# A nanobody on the helical face of a death-on-curing family protein

The surface this nanobody covers is a largely helical patch on a death-on-curing family protein from the Terrabacteria group, with hydrophobic side chains in the middle and charged ones around the rim. All structures and binding effects described here are computed predictions, and none is an experimental measurement.

Target sequence: MEFPTLSDVLSIHRLIVAETGGQSGLRDQGLLESALKAAENRHYYEEADVIACAATYAYHLCMAHAFIDGNKRVAAAVSETFLLINGWQLRMENVALVDMFLKIADGALLRDAIEEAFRHHAVAIGG

Starting nanobody: QVQLQESGGGLVQAGGSLRLSCAASGSISSLALIDWDRQAPGKQRELVATIYRNGDIDYADSVKGRFTISRDNAKNTVYLQMNSLKPEDTAVYYCNAIERLRIFRFLLYWGQGTQVTVSS

Modelled complex:
Amino acid sequence: MEFPTLSDVLSIHRLIVAETGGQSGLRDQGLLESALKAAENRHYYEEADVIACAATYAYHLCMAHAFIDGNKRVAAAVSETFLLINGWQLRMENVALVDMFLKIADGALLRDAIEEAFRHHAVAIGG
Amino acid sequence: QVQLQESGGGLVQAGGSLRLSCAASGSISSLALIDWDRQAPGKQRELVATIYRNGDIDYADSVKGRFTISRDNAKNTVYLQMNSLKPEDTAVYYCNAIERLRIFRFLLYWGQGTQVTVSS
């Protein structure tokens, strides 16, 4: 299972804010590191699969508020990128994905529900 | 699918120079960025230099003025020229790339790493 590095996530954030606008900058690197470790630790200690780790990224990156702007967008991008590099394509319309991350940020969608949604929409690549 | 292979690492005395190469198996002109990061023993991986598709370049503060990233799109190769090397530059250096498929959808490519050792 391949995990994005801190540098990869920082680079993804810079690419997103350059494209969509917003203030660049990292508010708290420790919060970002903790969010990334949450997914890795679930794999190593709980034997979480790719889908469960992707949901863990989505929840923790969205809720960490580690960046000045673009926290929801980075959470969506990193979770989908993680699925892709580990052989899964997330088949969700962009509107549905945006709506899901708004609910995560509002506290209306928790990690188990995110995981269920990803299991429903993820398709193995080259299966 | 892009494969990345680093070369040019080795042993060098402090104050010396080294040039790392990152050869890609496919076109690099469409990649959103290519970067070098490094990992010293017992330390976290840190970003060293980034070159973006539009030619913009960023450096870590610790290497500014000493390191230069460049690319040759015709050869599908990115270079890291390292001058005025210090023992604290000792690390495994990795070449990485990000491909943008959509605004929020990316692919990541990682090299295998090349060792750089700077003796005092």
């Amino acid at each position: 299972m391949e995990f994005p590095t801190l540098s990869d996530v920082l680079s993804i954030h810079r690419l997103i804010v350059a494209e969509t606008g917003g203030q660049s900058g990292l508010r708290d690197q420790g919060l970002l590191e903790s969010a990334l470790k949450a997914a890795e630790n679930r794999h190593y200690y709980e034997e979480a699969d790719v889908i469960a780790c992707a949901a863990t990224y989505a929840y923790h990156l969205c809720m960490a508020h580690a960046f000045i702007d673009g926290n929801k967008r980075v959470a969506a991008a990193v979770s989908e990128t993680f699925l892709l590099i580990n052989g899964w394509q997330l088949r969700m319309e962009n509107v549905a994905l945006v709506d899901m991350f708004l609910k995560i940020a509002d506290g209306a969608l928790l990690r188990d529900a995110i995981e269920e949604a990803f299991r429903h929409h993820a398709v193995a690549i080259g299966g | 699918q892009v494969q990345l292979q680093e070369s040019g690492g080795g042993l060098v005395q402090a104050g010396g120079s080294l040039r790392l190469s990152c050869a890609a198996s496919g076109s690099i002109s469409s990649l959103a960025l290519i970067d070098w990061d490094r990992q010293a023993p017992g330390k976290q991986r840190e970003l060293v230099a980034t070159i973006y598709r539009n030619g913009d370049i960023d450096y870590a503060d610790s290497v500014k003025g000493r390191f230069t990233i460049s690319r040759d799109n015709a050869k599908n190769t990115v270079y890291l020229q390292m001058n005025s090397l210090k023992p604290e530059d000792t690390a495994v250096y990795y070449c990485n790339a990000i491909e943008r498929l959509r605004i929020f959808r990316f692919l990541l490519y990682w090299g295998q790493g090349t060792q750089v050792t700077v003796s005092s």

Numbering runs sequentially along each chain, not by an antibody scheme. Initially, the binder's CDR1 rests on target L15, CDR2 meets target R14, and CDR3 stretches across target I12, I16, T81 and L84. Each trial mutates the parent sequence, meaning the best binder so far, and is judged against it.

## CDR3 and its neighbors

Trial 1 combines R100Q and R105S in CDR3 and is computed to be favorable. Both arginines form salt bridges, to target E19 and E80 respectively, and their replacements hydrogen bond to the same glutamates, giving up packing on target L15 and L84. Binder F106 gains packing and a backbone hydrogen bond with target T81. The loop may sit better this way, though neither mutation can be credited alone. Both enter the parent sequence.

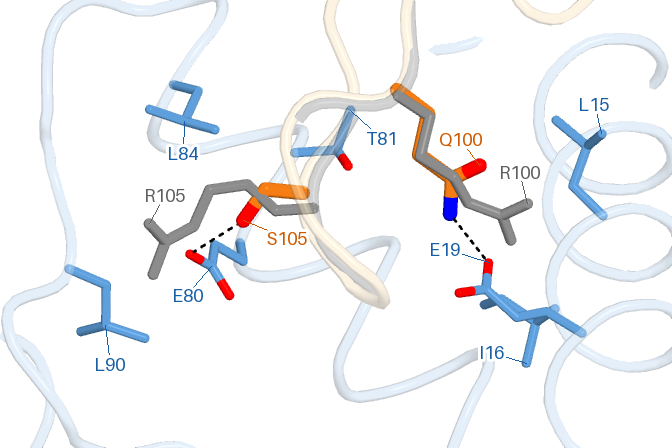
R100Q and R105S near target L15, E19, E80 and L84, with old side chains in gray, new ones in orange and target residues in blue. These views use one predicted model apiece and draw its polar contacts as dashes; the text follows the consensus of the predictions, so the two can differ.

In trial 2, D58N with L108D is predicted to be strongly unfavorable, and no reliable binding pose emerges. Binder D58 only grazes target R14 in this parent, whereas L108 packs against target P4, D8, T81 and I85. The likelier culprit is a carboxylate placed in that partly hydrophobic site, beside an aspartate.

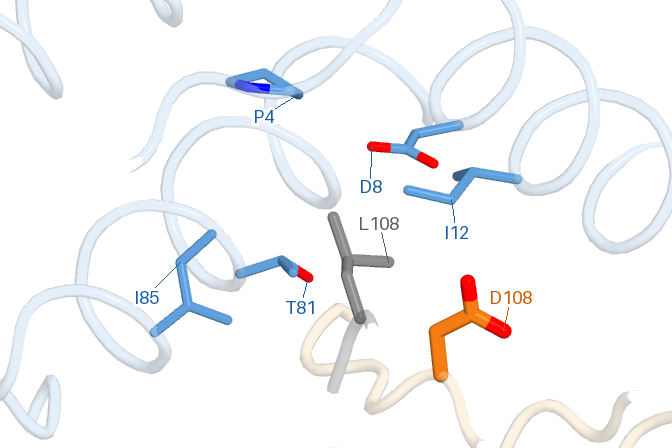
L108D with target P4, D8, I12, T81 and I85.

Trial 3, Y52W plus L108W, is also computed to be strongly unfavorable. Binder W52 packs on target R14, L15 and A18 but lacks the tyrosine's hydrogen bond to R14. W108 keeps the leucine's partners and adds target I12. Meanwhile the binder's Q100 hydrogen bond and F106 packing on target T81 disappear, so the bulky rings may displace CDR3.

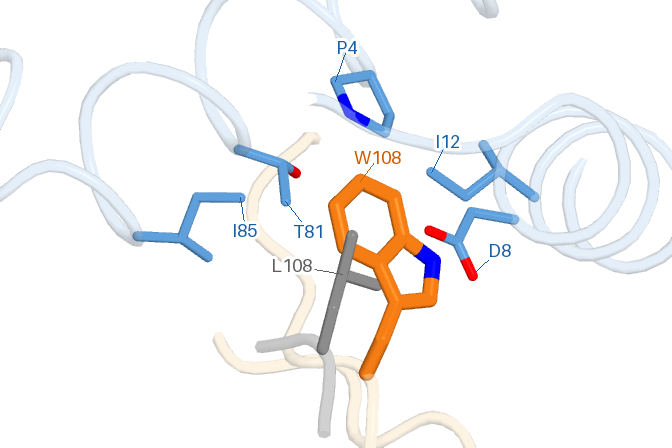
L108W against target P4, D8, I12, T81 and I85.

## Around target S11 and L15

D35N and Q100L, paired in trial 4, are computed to be unfavorable. In CDR1, N35 hydrogen bonds to target S11, which the aspartate hardly reaches. In CDR3, L100 cannot reproduce the glutamine's hydrogen bond to target E19, and leaving that carboxylate without its partner plausibly outweighs the gain.

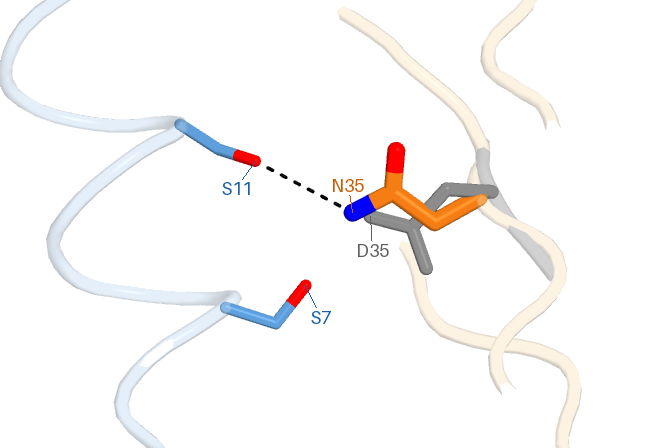
D35N beside target S7 and S11.

Trial 5 makes only A32L, and the computed effect is strongly unfavorable. Either side chain packs on target L15 from CDR1. With leucine, however, binder F106 loses target L15, F104 loses target A77, and Q100 loses target E19. Despite new contacts elsewhere, the larger residue seems to crowd CDR3 out of place.

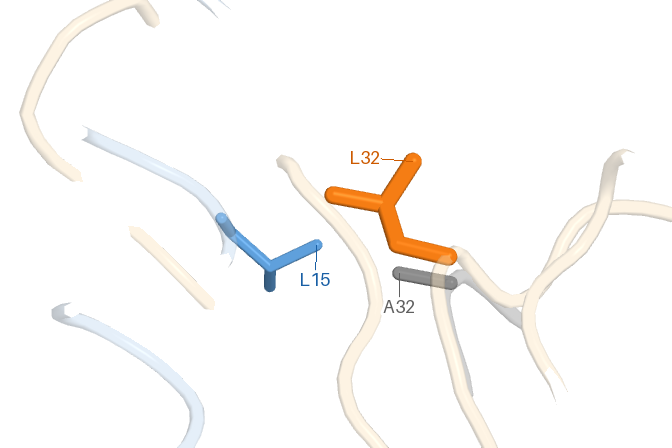
A32L next to target L15.

For trial 6, I98H with S105Y, the prediction is strongly unfavorable, with no dependable pose. Binder I98 lies in loose contact with target D8, S11, I12 and L15, and S105 hydrogen bonds to target E80. Either new ring might fit poorly, but there are no modelled contacts to tell us which.

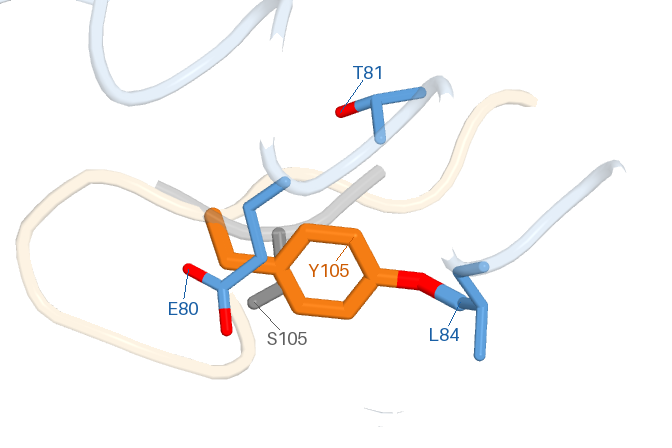
S105Y with target E80, T81 and L84.

Trial 7 puts I98K and S105N at the same positions and is computed to be strongly unfavorable. Binder K98 forms a salt bridge with target D8 and a hydrogen bond to S11, while N105 keeps the bond to target E80 and adds packing on L84. Binder F106 loses its packing on target T81, but the contacts hardly explain so large a penalty. Partly burying the lysine's charge may be costly.

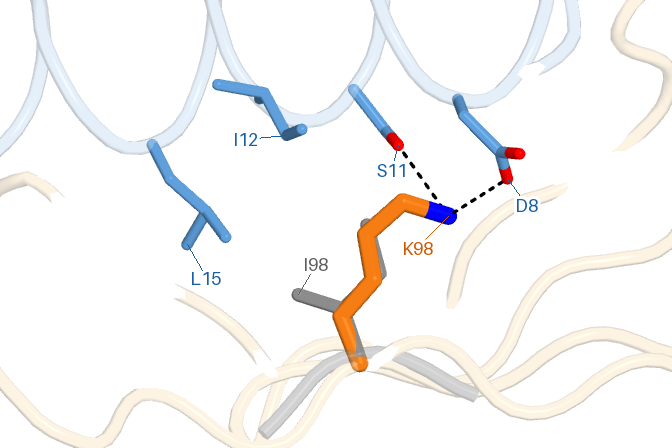
I98K among target D8, S11, I12 and L15.

## The CDR3 tip and CDR1

In trial 8, F104L together with S105R is computed to be favorable. Binder L104 retains the phenylalanine's packing on target I16, R73 and A77, losing target V98. The restored R105 makes a salt bridge to target E80 and lays its aliphatic stem on L84. Either change could supply the gain, and both are carried forward. Arginine's return also cautions against crediting serine for trial 1.

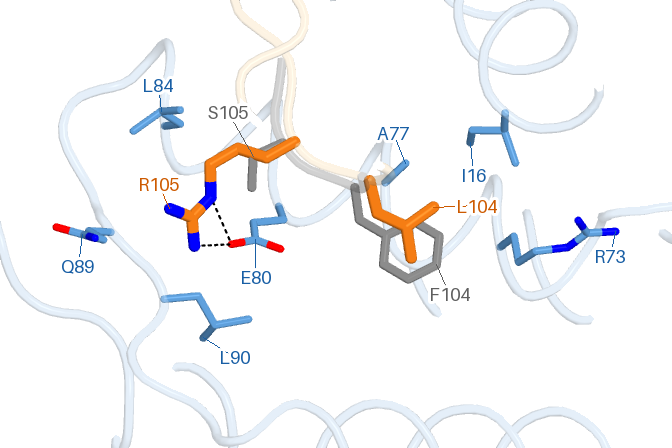
F104L and S105R near target I16, R73, A77, E80 and L84.

L33T and L101W make trial 9 strongly unfavorable in the computation. Binder T33 still touches target L15, and W101 finds no stable partner where the leucine just brushes target L84. The contacts say little here, although a smaller, more polar threonine probably covers L15 less well.

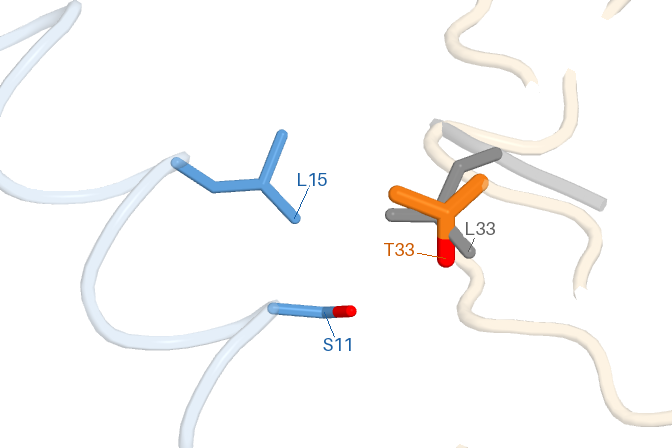
L33T beside target S11 and L15.

## CDR2 and target R14

Trial 10 tests Y52D alone, which is computed to be unfavorable. The binder's tyrosine hydrogen bonds to target R14 and packs on both R14 and L15, whereas aspartate offers only a salt bridge to R14. With binder D58 already paired to that arginine, the ring's packing appears worth more than another negative charge.

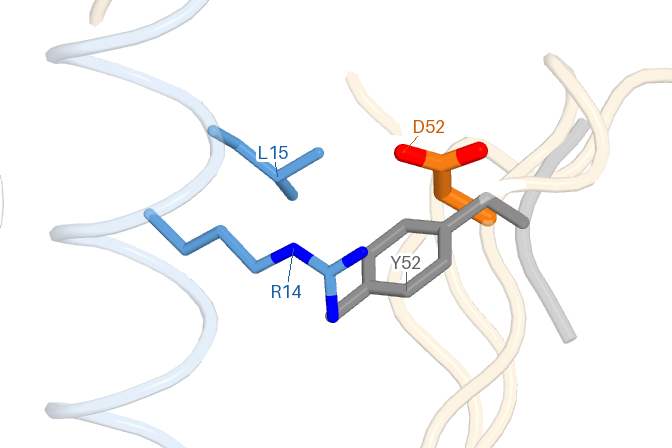
Y52D with target R14 and L15.

The prediction for D58H, in trial 11, is unfavorable. Binder D58 forms a salt bridge with target R14 in the current parent, and histidine makes no lasting contact with the target. Losing the ion pair with nothing in return is the simplest explanation.

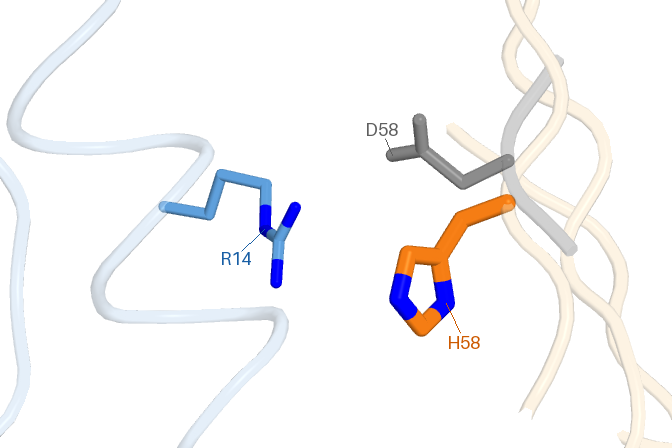
D58H near target R14.

Trial 12 joins D35N with D58F and is computed to be roughly neutral, so the parent sequence stays. Binder F58 gives up the salt bridge and scarcely meets target R14, but N35 hydrogen bonds to target S7 and S11, which the aspartate only skims. A gain at position 35 may be offsetting a loss at 58.

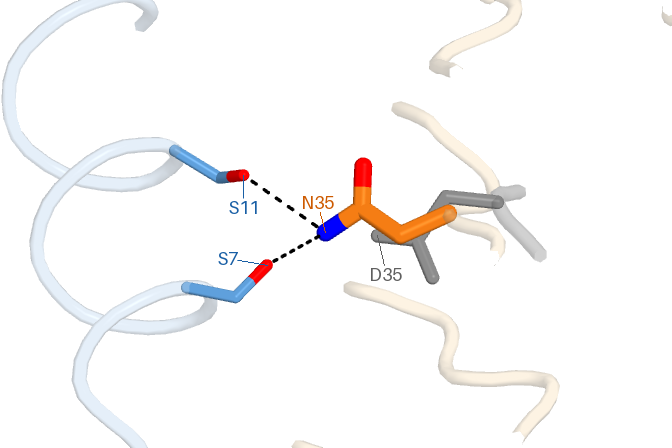
D35N with target S7 and S11.

Y52D returns with I103P in trial 13, and the pair is computed to be unfavorable. Binder D52 again trades ring packing for a salt bridge to target R14, and this time binder D58 loses its own. Proline packs on target E19 as isoleucine does, and it does not rescue the aspartate substitution.

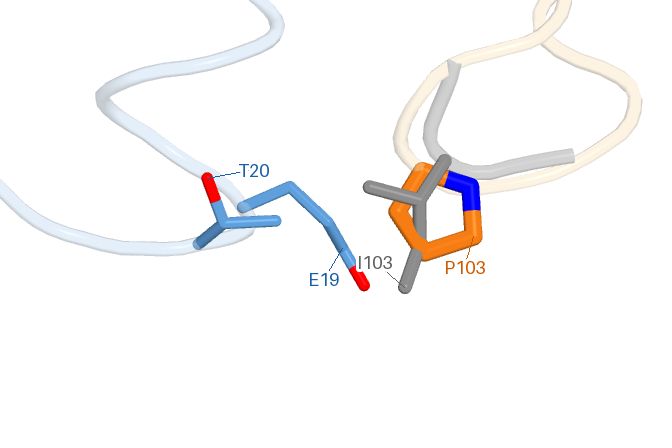
I103P beside target E19 and T20.

## The target's N-terminal helix and the flanking loops

Trial 14 introduces D35Y, a mutation computed to be favorable. Where the binder's aspartate only brushes target S7 and S11, tyrosine packs on S7 and D8 and hydrogen bonds to T5 and to D8, including its backbone. Binder D37 also engages target S7, and L33 gains target S11. The longer, neutral side chain seems to fill unused space while removing a negative charge near target D8. Y35 joins the parent sequence.

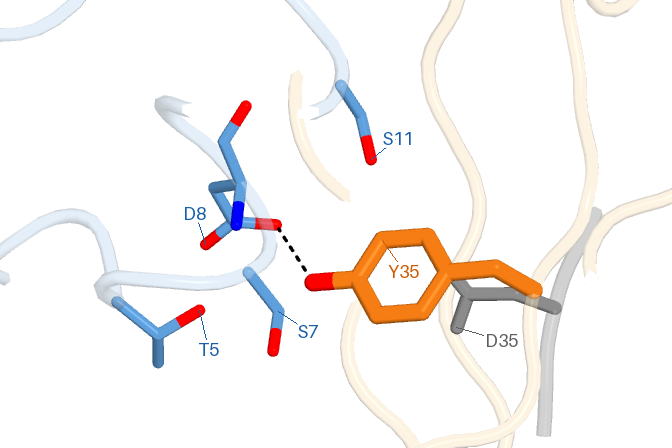
D35Y with target T5, S7, D8 and S11.

In trial 15, the reversion Y35D combined with I103P is computed to be unfavorable. The tyrosine's bonds to target T5 and D8 vanish, along with the supporting contacts from binder L33 and D37. P103 packs on target E19, which isoleucine now touches only lightly. Given trial 14, the missing tyrosine probably explains the decline.

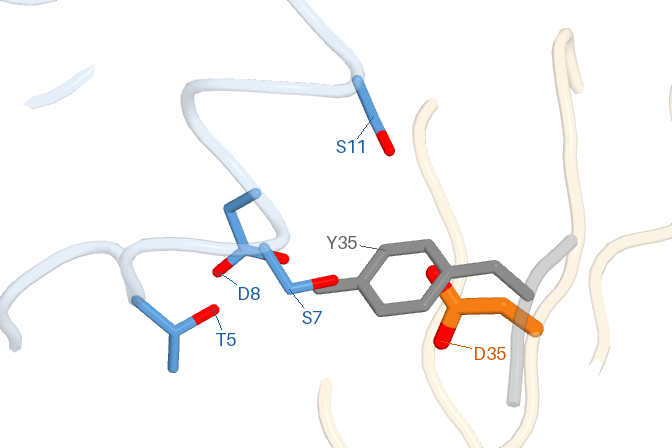
Y35D with target T5, S7, D8 and S11.

D58E, in trial 16, leaves predicted binding essentially unchanged and is not kept. Glutamate preserves the salt bridge to target R14, although binder Y52 stops packing on that arginine. A flexible partner can presumably meet a carboxylate at either length.

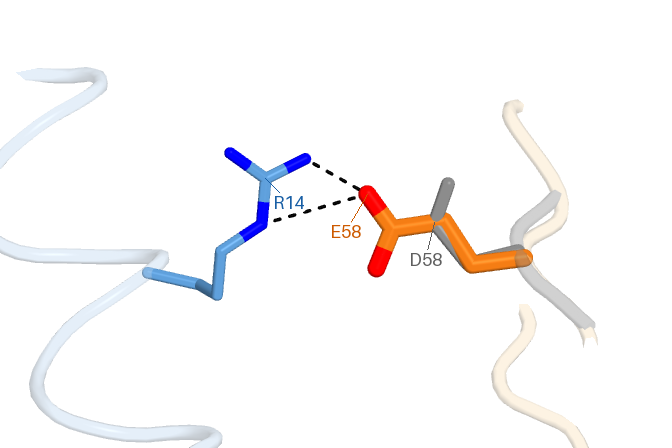
D58E facing target R14.

Trial 17, F106S with L107W, is computed to be strongly unfavorable. Binder S106 keeps the backbone hydrogen bond to target T81 but abandons the ring's packing on target I12, L15, I16 and A77. W107 extends the leucine's contact with target L84 to I85. That addition at the edge probably cannot repay emptying the hydrophobic center.

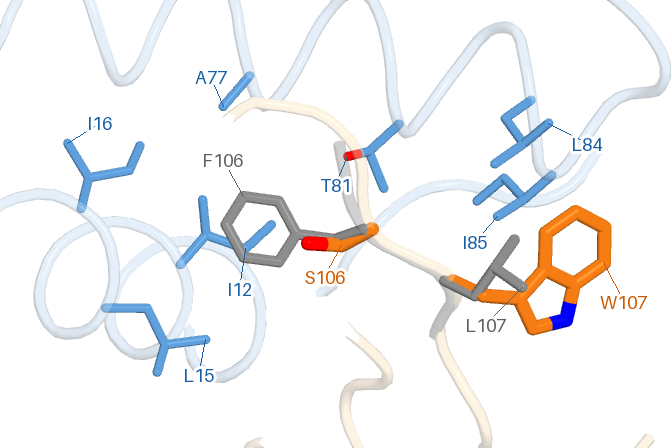
F106S and L107W against target I12, L15, I16, A77, T81, L84 and I85.

With Y35D and Q100K, trial 18 is predicted to be strongly unfavorable. The reversion again removes the bonds to target T5 and D8, while K100 replaces the glutamine's hydrogen bond to target E19 with a salt bridge. The penalty exceeds that of trial 15, hinting that lysine adds a cost despite pairing its charge.

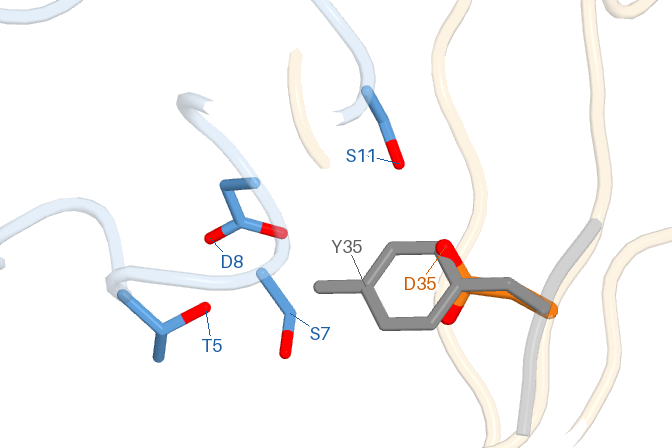
Y35D near target T5, S7, D8 and S11.

## The whole interface

The best design is the one from trial 14, carrying D35Y, R100Q and F104L. Its interface is modelled with confidence, and it is computed to be far more favorable than the starting nanobody.

Final nanobody: QVQLQESGGGLVQAGGSLRLSCAASGSISSLALIYWDRQAPGKQRELVATIYRNGDIDYADSVKGRFTISRDNAKNTVYLQMNSLKPEDTAVYYCNAIEQLRILRFLLYWGQGTQVTVSS

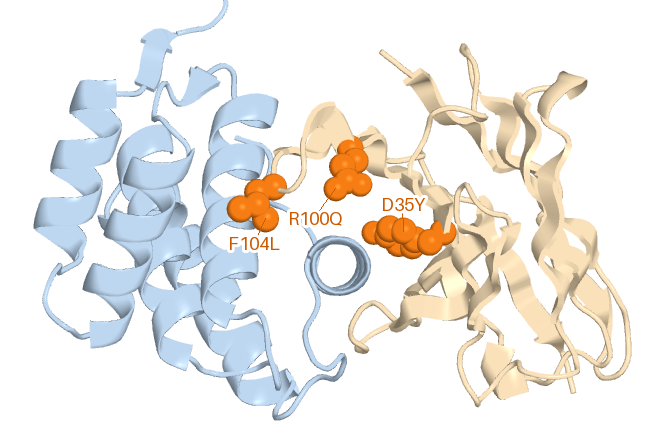
The final complex, with the target in pale blue, the binder in pale orange and side chains that differ from the start as orange spheres.

The predictions favor a hydrophobic CDR3 across the middle of this face. Binder F106 covers target I12, L15, I16 and A77, flanked by leucines at 104, 107 and 108, with I98 near target S11. In CDR1, they favor a small residue at binder position 32 and the original leucine at 33, both against target L15.

Around the rim, they favor tyrosine at binder position 35 for target T5, S7 and D8, tyrosine at 52 for target R14 and L15, and either acidic residue at 58 for R14. The best design meets target E19 with a neutral glutamine at 100, and target E80 with an arginine at 105, although neither choice is tested alone.

The predictions argue against added bulk at binder position 32 and against trading the ring at 52 for a charge. Paired mutations also suggest avoiding a small polar residue at 106, histidine or lysine at 98, and aspartate or tryptophan at 108. On this surface, a new salt bridge is a poor guide to predicted binding unless the surrounding packing survives.